Side-chain edits in a minibinder against a Pseudomonas AbiEii/AbiGii toxin family nucleotidyl transferase

Target sequence: MSISIPENTNVQSTSLMTITQPEIKRVVGASRHEAQQTPESPVFLSGRGLMMSRLFKGHAVEPTTVAYDPNLSTLFPTLFLLPEDRNLLSAVYEFANVKGADLAYVDDLAWSIAYYRKSDNGCEIIPQRPLKRFDTEGHEVSYSFNEESAKTAHRILNGSALSTTVVDRGFLRFALDVDYSPLSSLNFGFLEQIVNKFSEKGDVVPDFGRQFDHFSLDHKNWIKNVSAQTYDLSTGLPFLKGTTPDSRAALESADETAPFNREPLRSLREIIGAYLKETDVPTLFETLMRTKR

Starting binder sequence: MTPALRKLVEELHEVIILYDPTFDLEEFVFNIEKVEYEEGIVVKNPKSLLELFEKYYEYNKDGLTSGASFVILEIIEIIKSF

In silico complex, binder last:
């Protein structure tokens, strides 16, 4: 299938490859042989061309991989993609494009891998077994994968493709661990197909393009679990409420009618205002010229 | 994310953890960067800062604790006032 793109680019279309020749038929003896040639090329970006246009906007040349450095936290994550990640992603872009899938699925996969690399292959994120999480009302908060995502994660991590897939296994353990909630929008079904496709297994579902034709950031792999039990956090250590007189007061003060103490919020306006003041200043020179006049 | 925005996010995090001690800074940074990337937001002014935090909340609210949500919604209301 050809990609339909505006005529003002050197794209083309195609329906089917057409064997037509615009100017060649003016050649003497407009031979029927020449008529078969100069076919209109469909405009088709290579997988690496797609990667460049989508992940490296504003770069004329593919940028060299930036090595992990905690002082480079403001750099865009895609700069940290390794050469092998880029080779994989180029192949995934080409495959997904040929199959008619929404390339935003590949963008999201690329972002997830890039985040993994920017965080020192997850080492900055991989939890030391996390402390229990609590809300301000003392309910324990935990996360689990929804049923479908849990089944898919299990298939990936225990499947025959895992040992031969080109997809980095460290990344897979990172992405498929529920304690890494930042990757909650990554579609595990899409990931499974890529893991299988780029392995010795080599197969994908027959309807890949249709299954993945509409990407959404609203996709979530996990659900939030809020415990009915409450803990008293006032002493810095969690104690199950109902064992001390102070726990009931804390629980009642956190209800909807009087949800939270607002005193700590006083600094927010000052914090935000200071940021906006600096962001809105055109330049130091222009500011100095205004104030000195 | 720019260094100035990173610093803002760090300062906001210091307030959020008073209401949710387990709220992770790097998760916060990551989810904000994801919104910047997917929505194509470049923060230049109060309007674009508002758009950033409204989209952050829209995409993340189901995973936030009640304490974190409380502070994020207040941040949004304060930005609206500029």
């Amino acid at each position: 299938m050809s990609i339909s793109i505006p005529e003002n680019t050197n794209v083309q279309s195609t329906s089917l490859m057409t064997i037509t020749q615009p100017e060649i038929k003016r050649v003497v003896g407009a031979s029927r042989h020449e008529a078969q040639q100069t076919p209109e090329s469909p405009v088709f970006l290579s997988g690496r061309g797609l990667m460049m246009s989508r992940l490296f906007k504003g770069h004329a040349v593919e940028p060299t991989t930036v090595a992990y450095d905690p002082n480079l936290s403001t750099l865009f994550p895609t700069l940290f993609l390794l050469p092998e990640d880029r080779n994989l992603l180029s192949a995934v872009y080409e495959f997904a494009n040929v199959k008619g899938a929404d390339l935003a699925y590949v963008d999201d996969l690329a972002w997830s891998i890039a985040y993994y690399r920017k965080s020192d292959n997850g080492c900055e994120i991989i939890p030391q077994r996390p402390l229990k999480r609590f809300d301000t009302e003392g309910h324990e908060v935990s996360y689990s994968f929804n049923e479908e995502s849990a089944k898919t994660a299990h298939r990936i991590l225990n499947g025959s493709a895992l040992s031969t897939t080109v997809v980095d296994r460290g990344f897979l353990r990172f992405a498929l661990d529920v304690d890494y909630s930042p990757l909650s929008s990554l579609n595990f079904g899409f990931l499974e197909q890529i893991v299988n496709k780029f392995s010795e297994k080599g197969d994908v579902v027959p309807d890949f393009g249709r299954q993945f034709d509409h990407f959404s950031l609203d996709h979530k792999n996990w659900i939030k679990n809020v415990s009915a039990q409450t803990y008293d956090l006032s002493t810095g250590l969690p104690f199950l409420k109902g064992t001390t007189p102070d726990s009931r007061a804390a629980l009642e003060s956190a209800d909807e009618t009087a949800p939270f103490n607002r005193e700590p919020l006083r600094s927010l306006r000052e914090i935000i205002g200071a940021y906006l003041k600096e962001t809105d200043v055109p330049t130091l020179f222009e500011t100095l010229m205004r104030t000195k006049r | 994310m720019t260094p100035a925005l990173r610093k803002l996010v760090e300062e906001l995090h210091e307030v959020i953890i008073l209401y949710d001690p387990t709220f992770d800074l790097e998760e916060f940074v990551f989810n904000i960067e994801k919104v910047e990337y997917e929505e194509g937001i470049v923060v230049k002014n109060p309007k674009s800062l508002l758009e950033l935090f409204e989209k952050y909340y829209e995409y993340n609210k189901d995973g936030l604790t009640s304490g974190a949500s409380f502070v994020i919604l207040e941040i949004i209301e304060i930005i609206k006032s500029f």

The site on the nucleotidyl transferase has three main parts. A target helix bearing L265, L268, I271, I272, Y275 and L276 offers a hydrophobic face, met chiefly by helices 1 and 4 of the 82-residue binder. Binder helix 2 lies against target W111, near the charged D108 and K118. The end of binder helix 3 and the following loop reach target strand residues Y143 and K224. All structures here come from a model, and all effects on binding are computed from them rather than measured.

The first mutant changes K to M at position 34 and E to D at position 74, and is predicted to diminish binding relative to the start. In helix 2, binder K34 forms a salt bridge with target D108, hydrogen bonds to S185 and rests against W111 and L217. In helix 4, binder E74 pairs with target R262. Methionine lacks the charge and aspartate has less reach, so either edit could be costly, but the mutant cannot be placed reliably enough to tell. The start remains the running best.

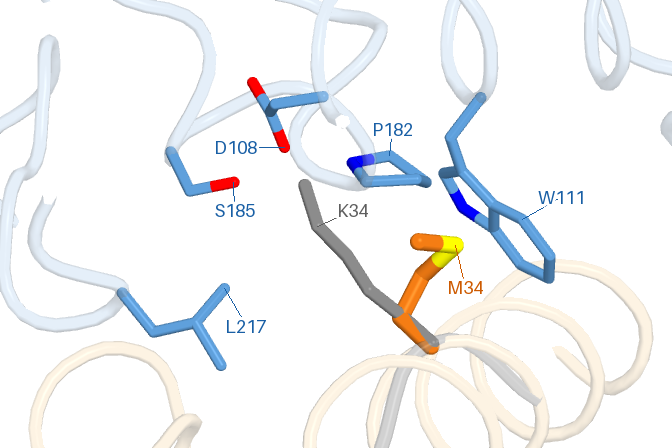
K to M at position 34, overlaid on the earlier pose, with the old side chain gray, the new one orange and target residues including D108, W111 and S185 blue. These views use one predicted model apiece and draw its polar contacts as dashes; the text counts only contacts that most of the models share.

With P to R at position 21 and Y to E at position 37, the modelled interface deteriorates, and both edits are dropped. Binder P21 is a loop residue without a stable contact, while Y37 in helix 2 leans on target W111. Trading that ring for an acid may be the cost, although the mutant's pose is uncertain and the proline could also matter to loop shape.

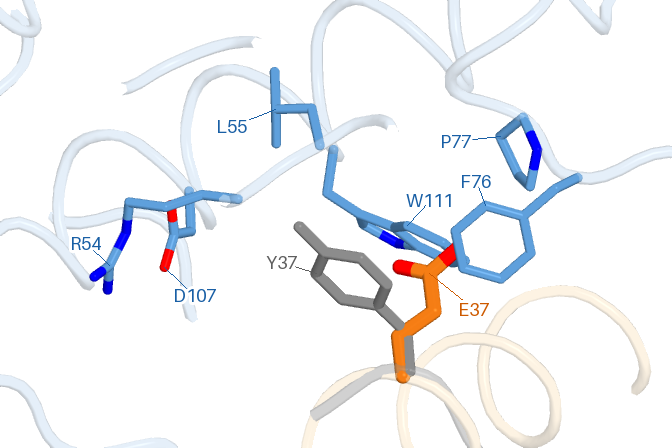
Y to E at position 37, overlaid on the earlier pose near target R54, D107 and W111.

Changing E to Q at position 11 leaves predicted binding about the same and is not kept. Either side chain reaches from helix 1 to target I271, which suggests that the charge matters little here.

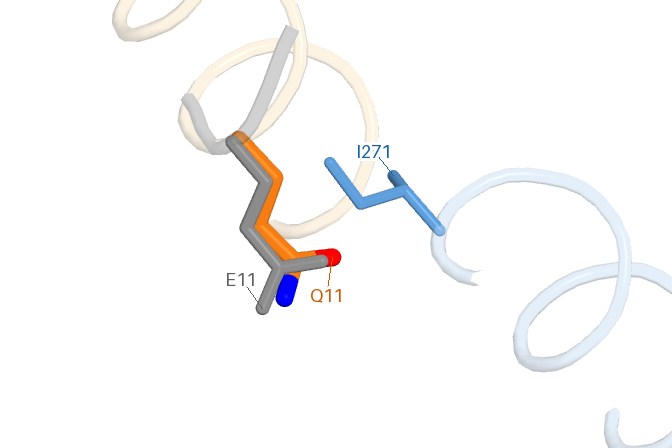
E to Q at position 11, beside target I271.

The next mutant, E to Q at position 33 with G to A at position 63, is predicted to boost binding greatly. In helix 2, binder E33 touches target W111 and forms a salt bridge with K118. The glutamine instead hydrogen bonds to target K118 and the backbone of T74 and L75, and contacts F76. Its amide can donate to backbone carbonyls, which a carboxylate cannot. At the end of helix 3, the alanine keeps glycine's backbone bond to target Y143 and adds packing against L183 and W222. Either edit may contribute, and both enter the running best.

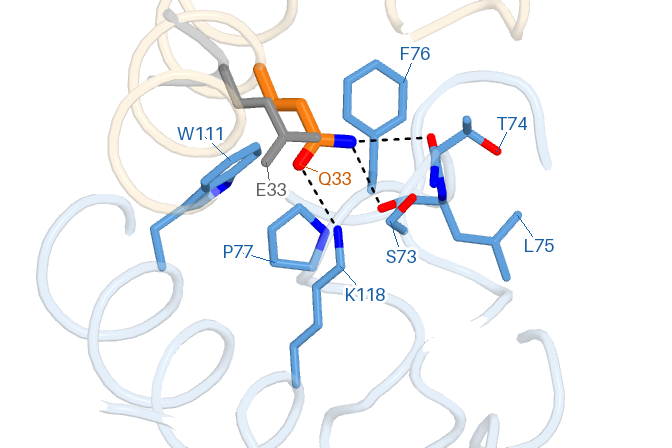
E to Q at position 33, with target T74, L75, F76 and K118.

When A goes to F at position 63, the modelled interface deteriorates. The bond to target Y143 and the contact with W222 survive, and the ring reaches R133 and P182 but leaves L183. Binder D62 also loses target K220. The space appears to suit a methyl group better than a ring, and alanine stays.

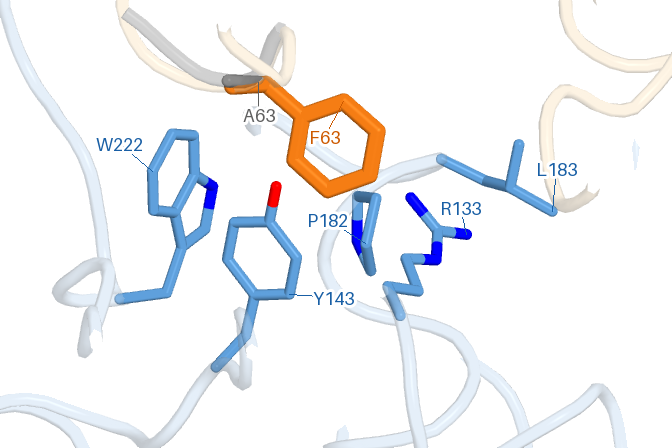
A to F at position 63, among target Y143, L183 and W222.

Combining A to Y at position 4 with P to F at position 46 is predicted to diminish binding. Binder A4 in helix 1 sits against target Y275, which the larger tyrosine only grazes. In helix 3, phenylalanine meets target L276 just as proline does. The added bulk seems to find no better fit, and neither edit is retained.

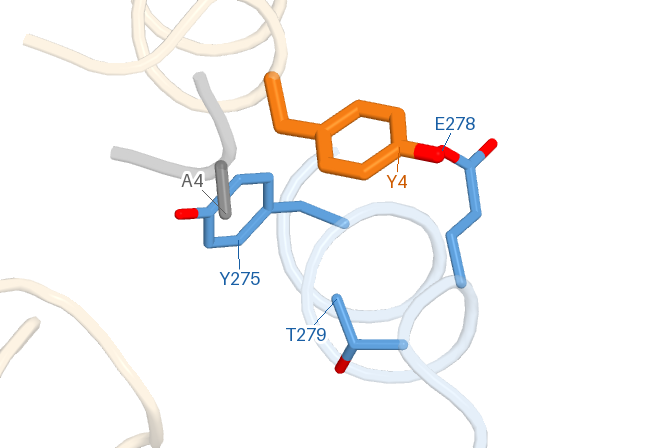
A to Y at position 4, near target Y275, E278 and T279.

With S to D at position 66, the modelled interface improves. The serine, at the start of helix 4, contacts target D135. Aspartate keeps that contact and hydrogen bonds to both the backbone and side chain of target T136, while binder Y19 gains target F239. A carboxylate is a good acceptor for backbone NH and hydroxyl groups, which probably outweighs the neighboring negative charge. This mutant becomes the running best.

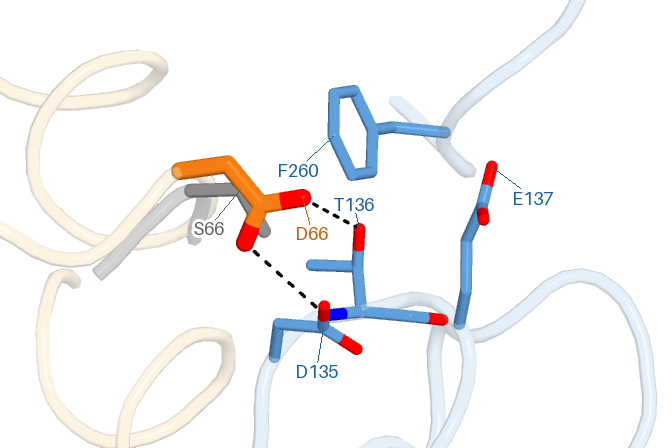
S to D at position 66, with target D135, T136 and E137.

A mutant carrying L to E at position 64 and D to S at position 66 is predicted to diminish binding and is discarded. Binder loop position 64 keeps its backbone bond to target K224, but the serine gives up the bonds to T136 and only brushes D135 and F260. Given the previous mutant, the return to serine is the likelier cause.

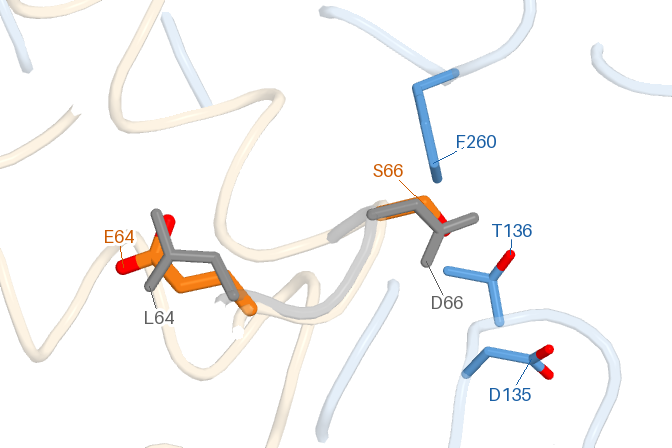
D to S at position 66 and L to E at position 64, with target D135, T136 and F260.

After N to E at position 45 and I to G at position 75, the modelled interface deteriorates, so the running best stands. Binder loop position 45 hardly reaches the target in either form. Binder I75 in helix 4 covers target L268, and glycine all but removes that contact. Lost hydrophobic packing and a less stable helix are both plausible reasons.

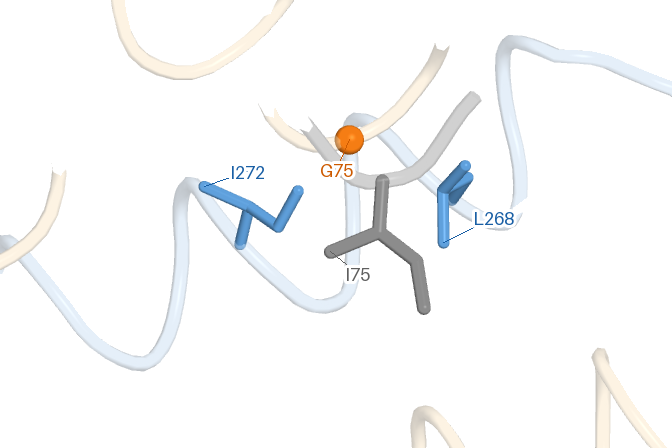
I to G at position 75, facing target L268 and I272.

Changing Q to N at position 33 is predicted to diminish binding sharply. In the running best, the glutamine hydrogen bonds to target K118 and the backbone of S73, T74 and L75. Asparagine loses these bonds and merely lies against target W111. It carries the same amide on a chain one carbon shorter, so reach appears decisive, and glutamine is retained.

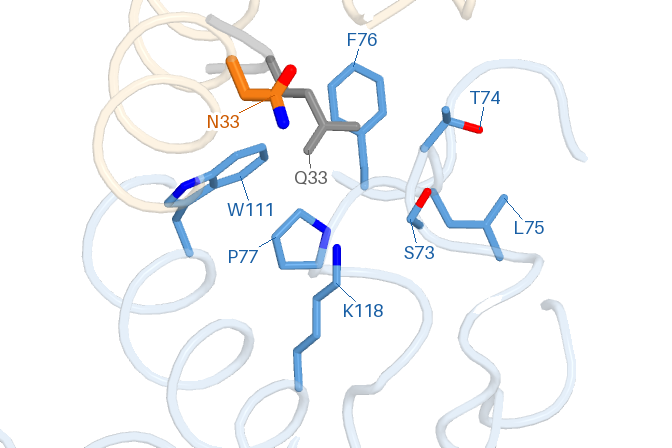
Q to N at position 33, with target S73, T74, L75, W111 and K118.

With L to W at position 18 and K to L at position 34, the modelled interface deteriorates markedly. Binder L18 in helix 1 fits against target F239 and P264, whereas tryptophan meets N261 instead. Leucine at binder position 34 still touches target W111 but cannot pair with D108. Nonpolar packing and a salt bridge disappear together, so their effects cannot be separated. Neither edit is kept.

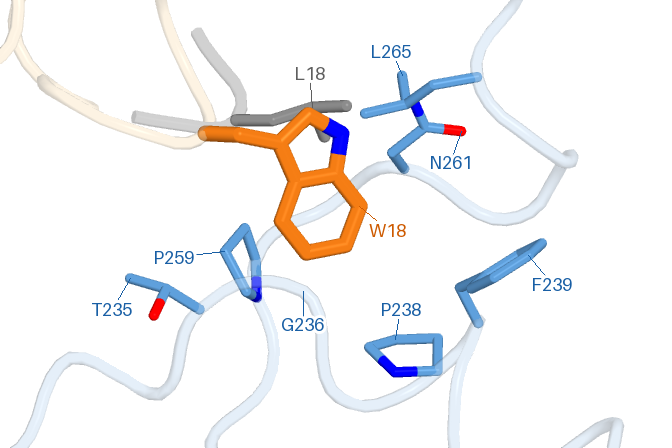
L to W at position 18, near target F239, N261 and L265.

Pairing Y to I at position 19 with K to L at position 34 is predicted to diminish binding greatly, and the pair is rejected. Binder Y19 in helix 1 nestles against target F239, P264 and L265 and hydrogen bonds to the backbone of N261. Isoleucine has neither ring nor hydroxyl, and leucine again removes the charge facing target D108. No dependable pose emerges, so this reasoning rests on the old contacts alone.

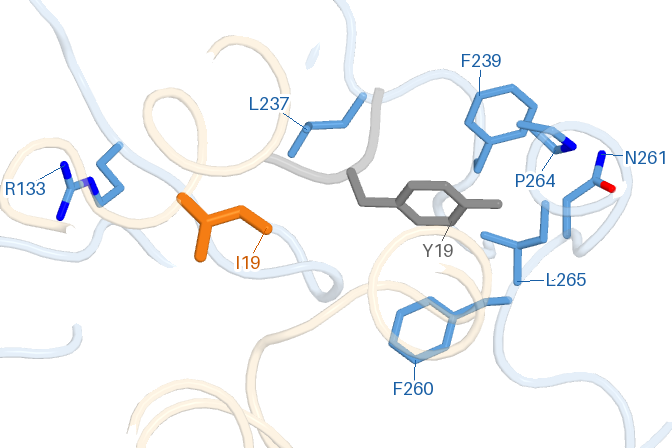
Y to I at position 19, overlaid on the earlier pose near target F239, N261, P264 and L265.

The mutant with T to S at position 22 and E to F at position 38 is predicted to boost binding. Binder loop position 22 touches target R133 either way. Binder E38 in helix 2 has no consistent contact by this stage, and in the starting design it lies near the like-charged target D108. Phenylalanine settles against target D107, D108, W111, F215 and L217. Filling this partly aromatic patch probably explains the gain, although the edit is not tested alone. Binder Q33 loses its bond to target K118, which suggests that bond is dispensable. Both edits join the running best.

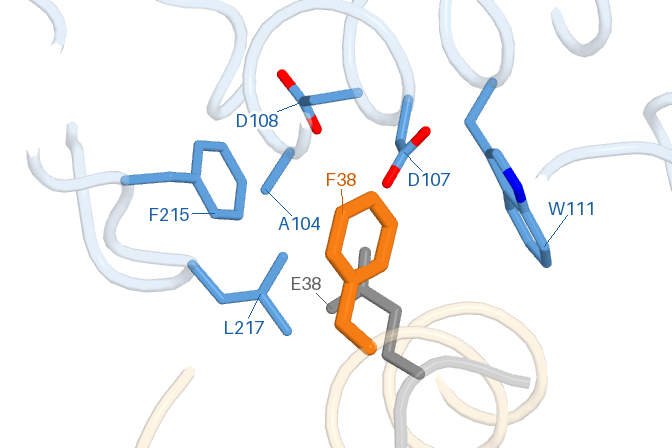
E to F at position 38, among target D107, D108, W111, F215 and L217.

With F to V at position 70 and I to M at position 79, the modelled interface holds about level, and neither edit is adopted. Both lie in helix 4. Valine keeps target F260 but gives up R262 and L265, while methionine takes over isoleucine's contact with I272. The contacts do not explain why the lost packing costs so little.

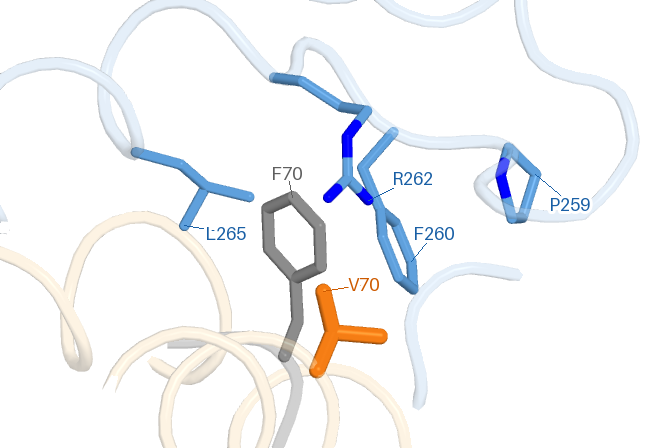
F to V at position 70, with target F260, R262 and L265.

Changing Y to P at position 37 and V to F at position 43 is predicted to diminish binding severely. Binder Y37 now hydrogen bonds to the backbone of target R54 and lies against R54, D107 and W111, while binder loop residue V43 touches target Y275. Neither replacement holds a lasting contact, and binder K34 and F38 lose some packing too, as might follow if proline distorts helix 2. The running best is unchanged.

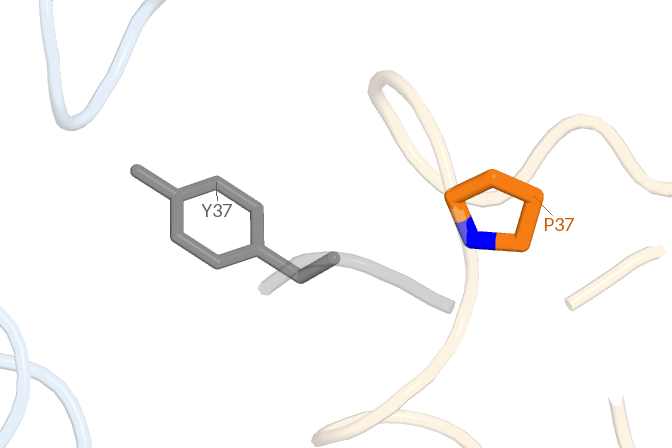
Y to P at position 37, with the old binder overlaid on the new pose and no target residue close enough to draw.

For L to W at position 8 with G to S at position 67, the modelled interface deteriorates, and both edits are set aside. In helix 1, tryptophan keeps leucine's contacts with target I271, I272 and Y275 and adds a bond to the I271 backbone. Binder position 67 in helix 4 stays at the fringe of target T136. However, binder A4 loses target Y275, binder D66 loses its bond to the target T136 backbone, and binder F82 no longer packs against target R269. These losses may outweigh the new bond.

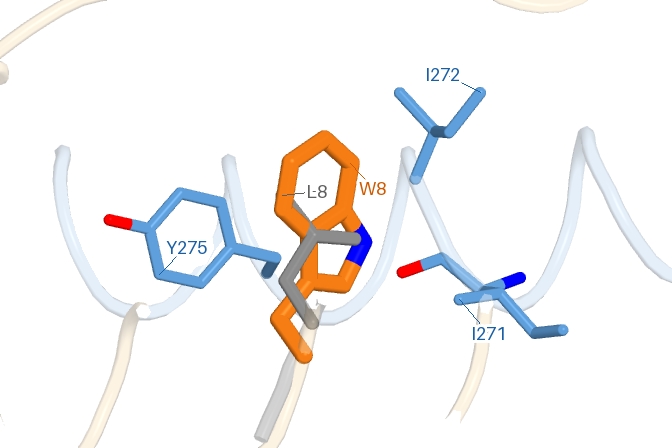
L to W at position 8, against target I271, I272 and Y275.

Changing P to H at position 21 leaves predicted binding essentially unaltered and is not carried forward. The loop proline rests on target L237, whereas histidine only skims P238, so this contact seems to contribute little.

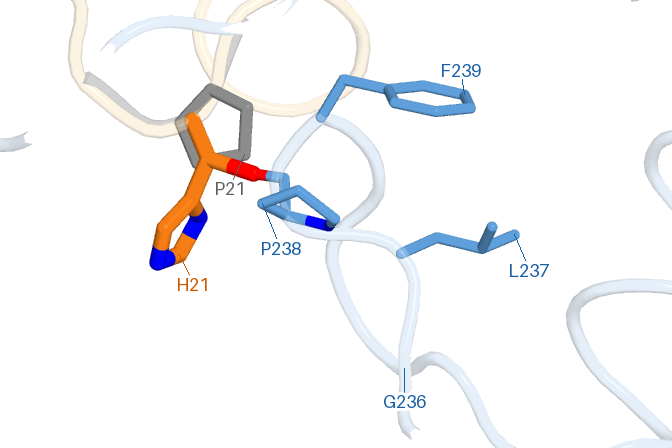
P to H at position 21, near target L237 and P238.

The best design overall carries binder S22, Q33, F38, A63 and D66. Its interface is modelled with confidence, and it is predicted to bind far better than the start.

Final binder sequence: MTPALRKLVEELHEVIILYDPSFDLEEFVFNIQKVEYFEGIVVKNPKSLLELFEKYYEYNKDALTDGASFVILEIIEIIKSF

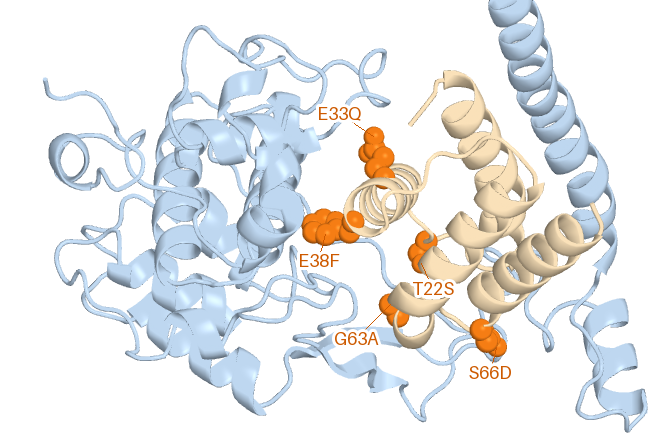
The final complex, with the target pale blue, the binder pale orange and the side chains that differ from the start as orange spheres.

The predictions favor a binder that covers the target's L265 to L276 helix with nonpolar side chains, here binder A4, L8, I75, I78 and F82, with binder L18 and Y19 against target P264. On binder helix 2, they favor an amide at position 33 long enough to reach the target backbone at T74 and L75, and aromatic rings at positions 37 and 38 beside target W111. A lysine at binder position 34 facing target D108 also seems preferred, although the evidence for it and for those rings comes from paired edits. Binder position 63 suits a small nonpolar group against target L183 and W222, and position 66 a carboxylate that accepts hydrogen bonds from target T136. Binder positions 11, 21, 70 and 79 tolerate some change. The predictions argue against a shorter amide at position 33 or a ring at 63 and, less certainly, against bulky aromatics at 4, 8 and 18, proline at 37 and glycine at 75.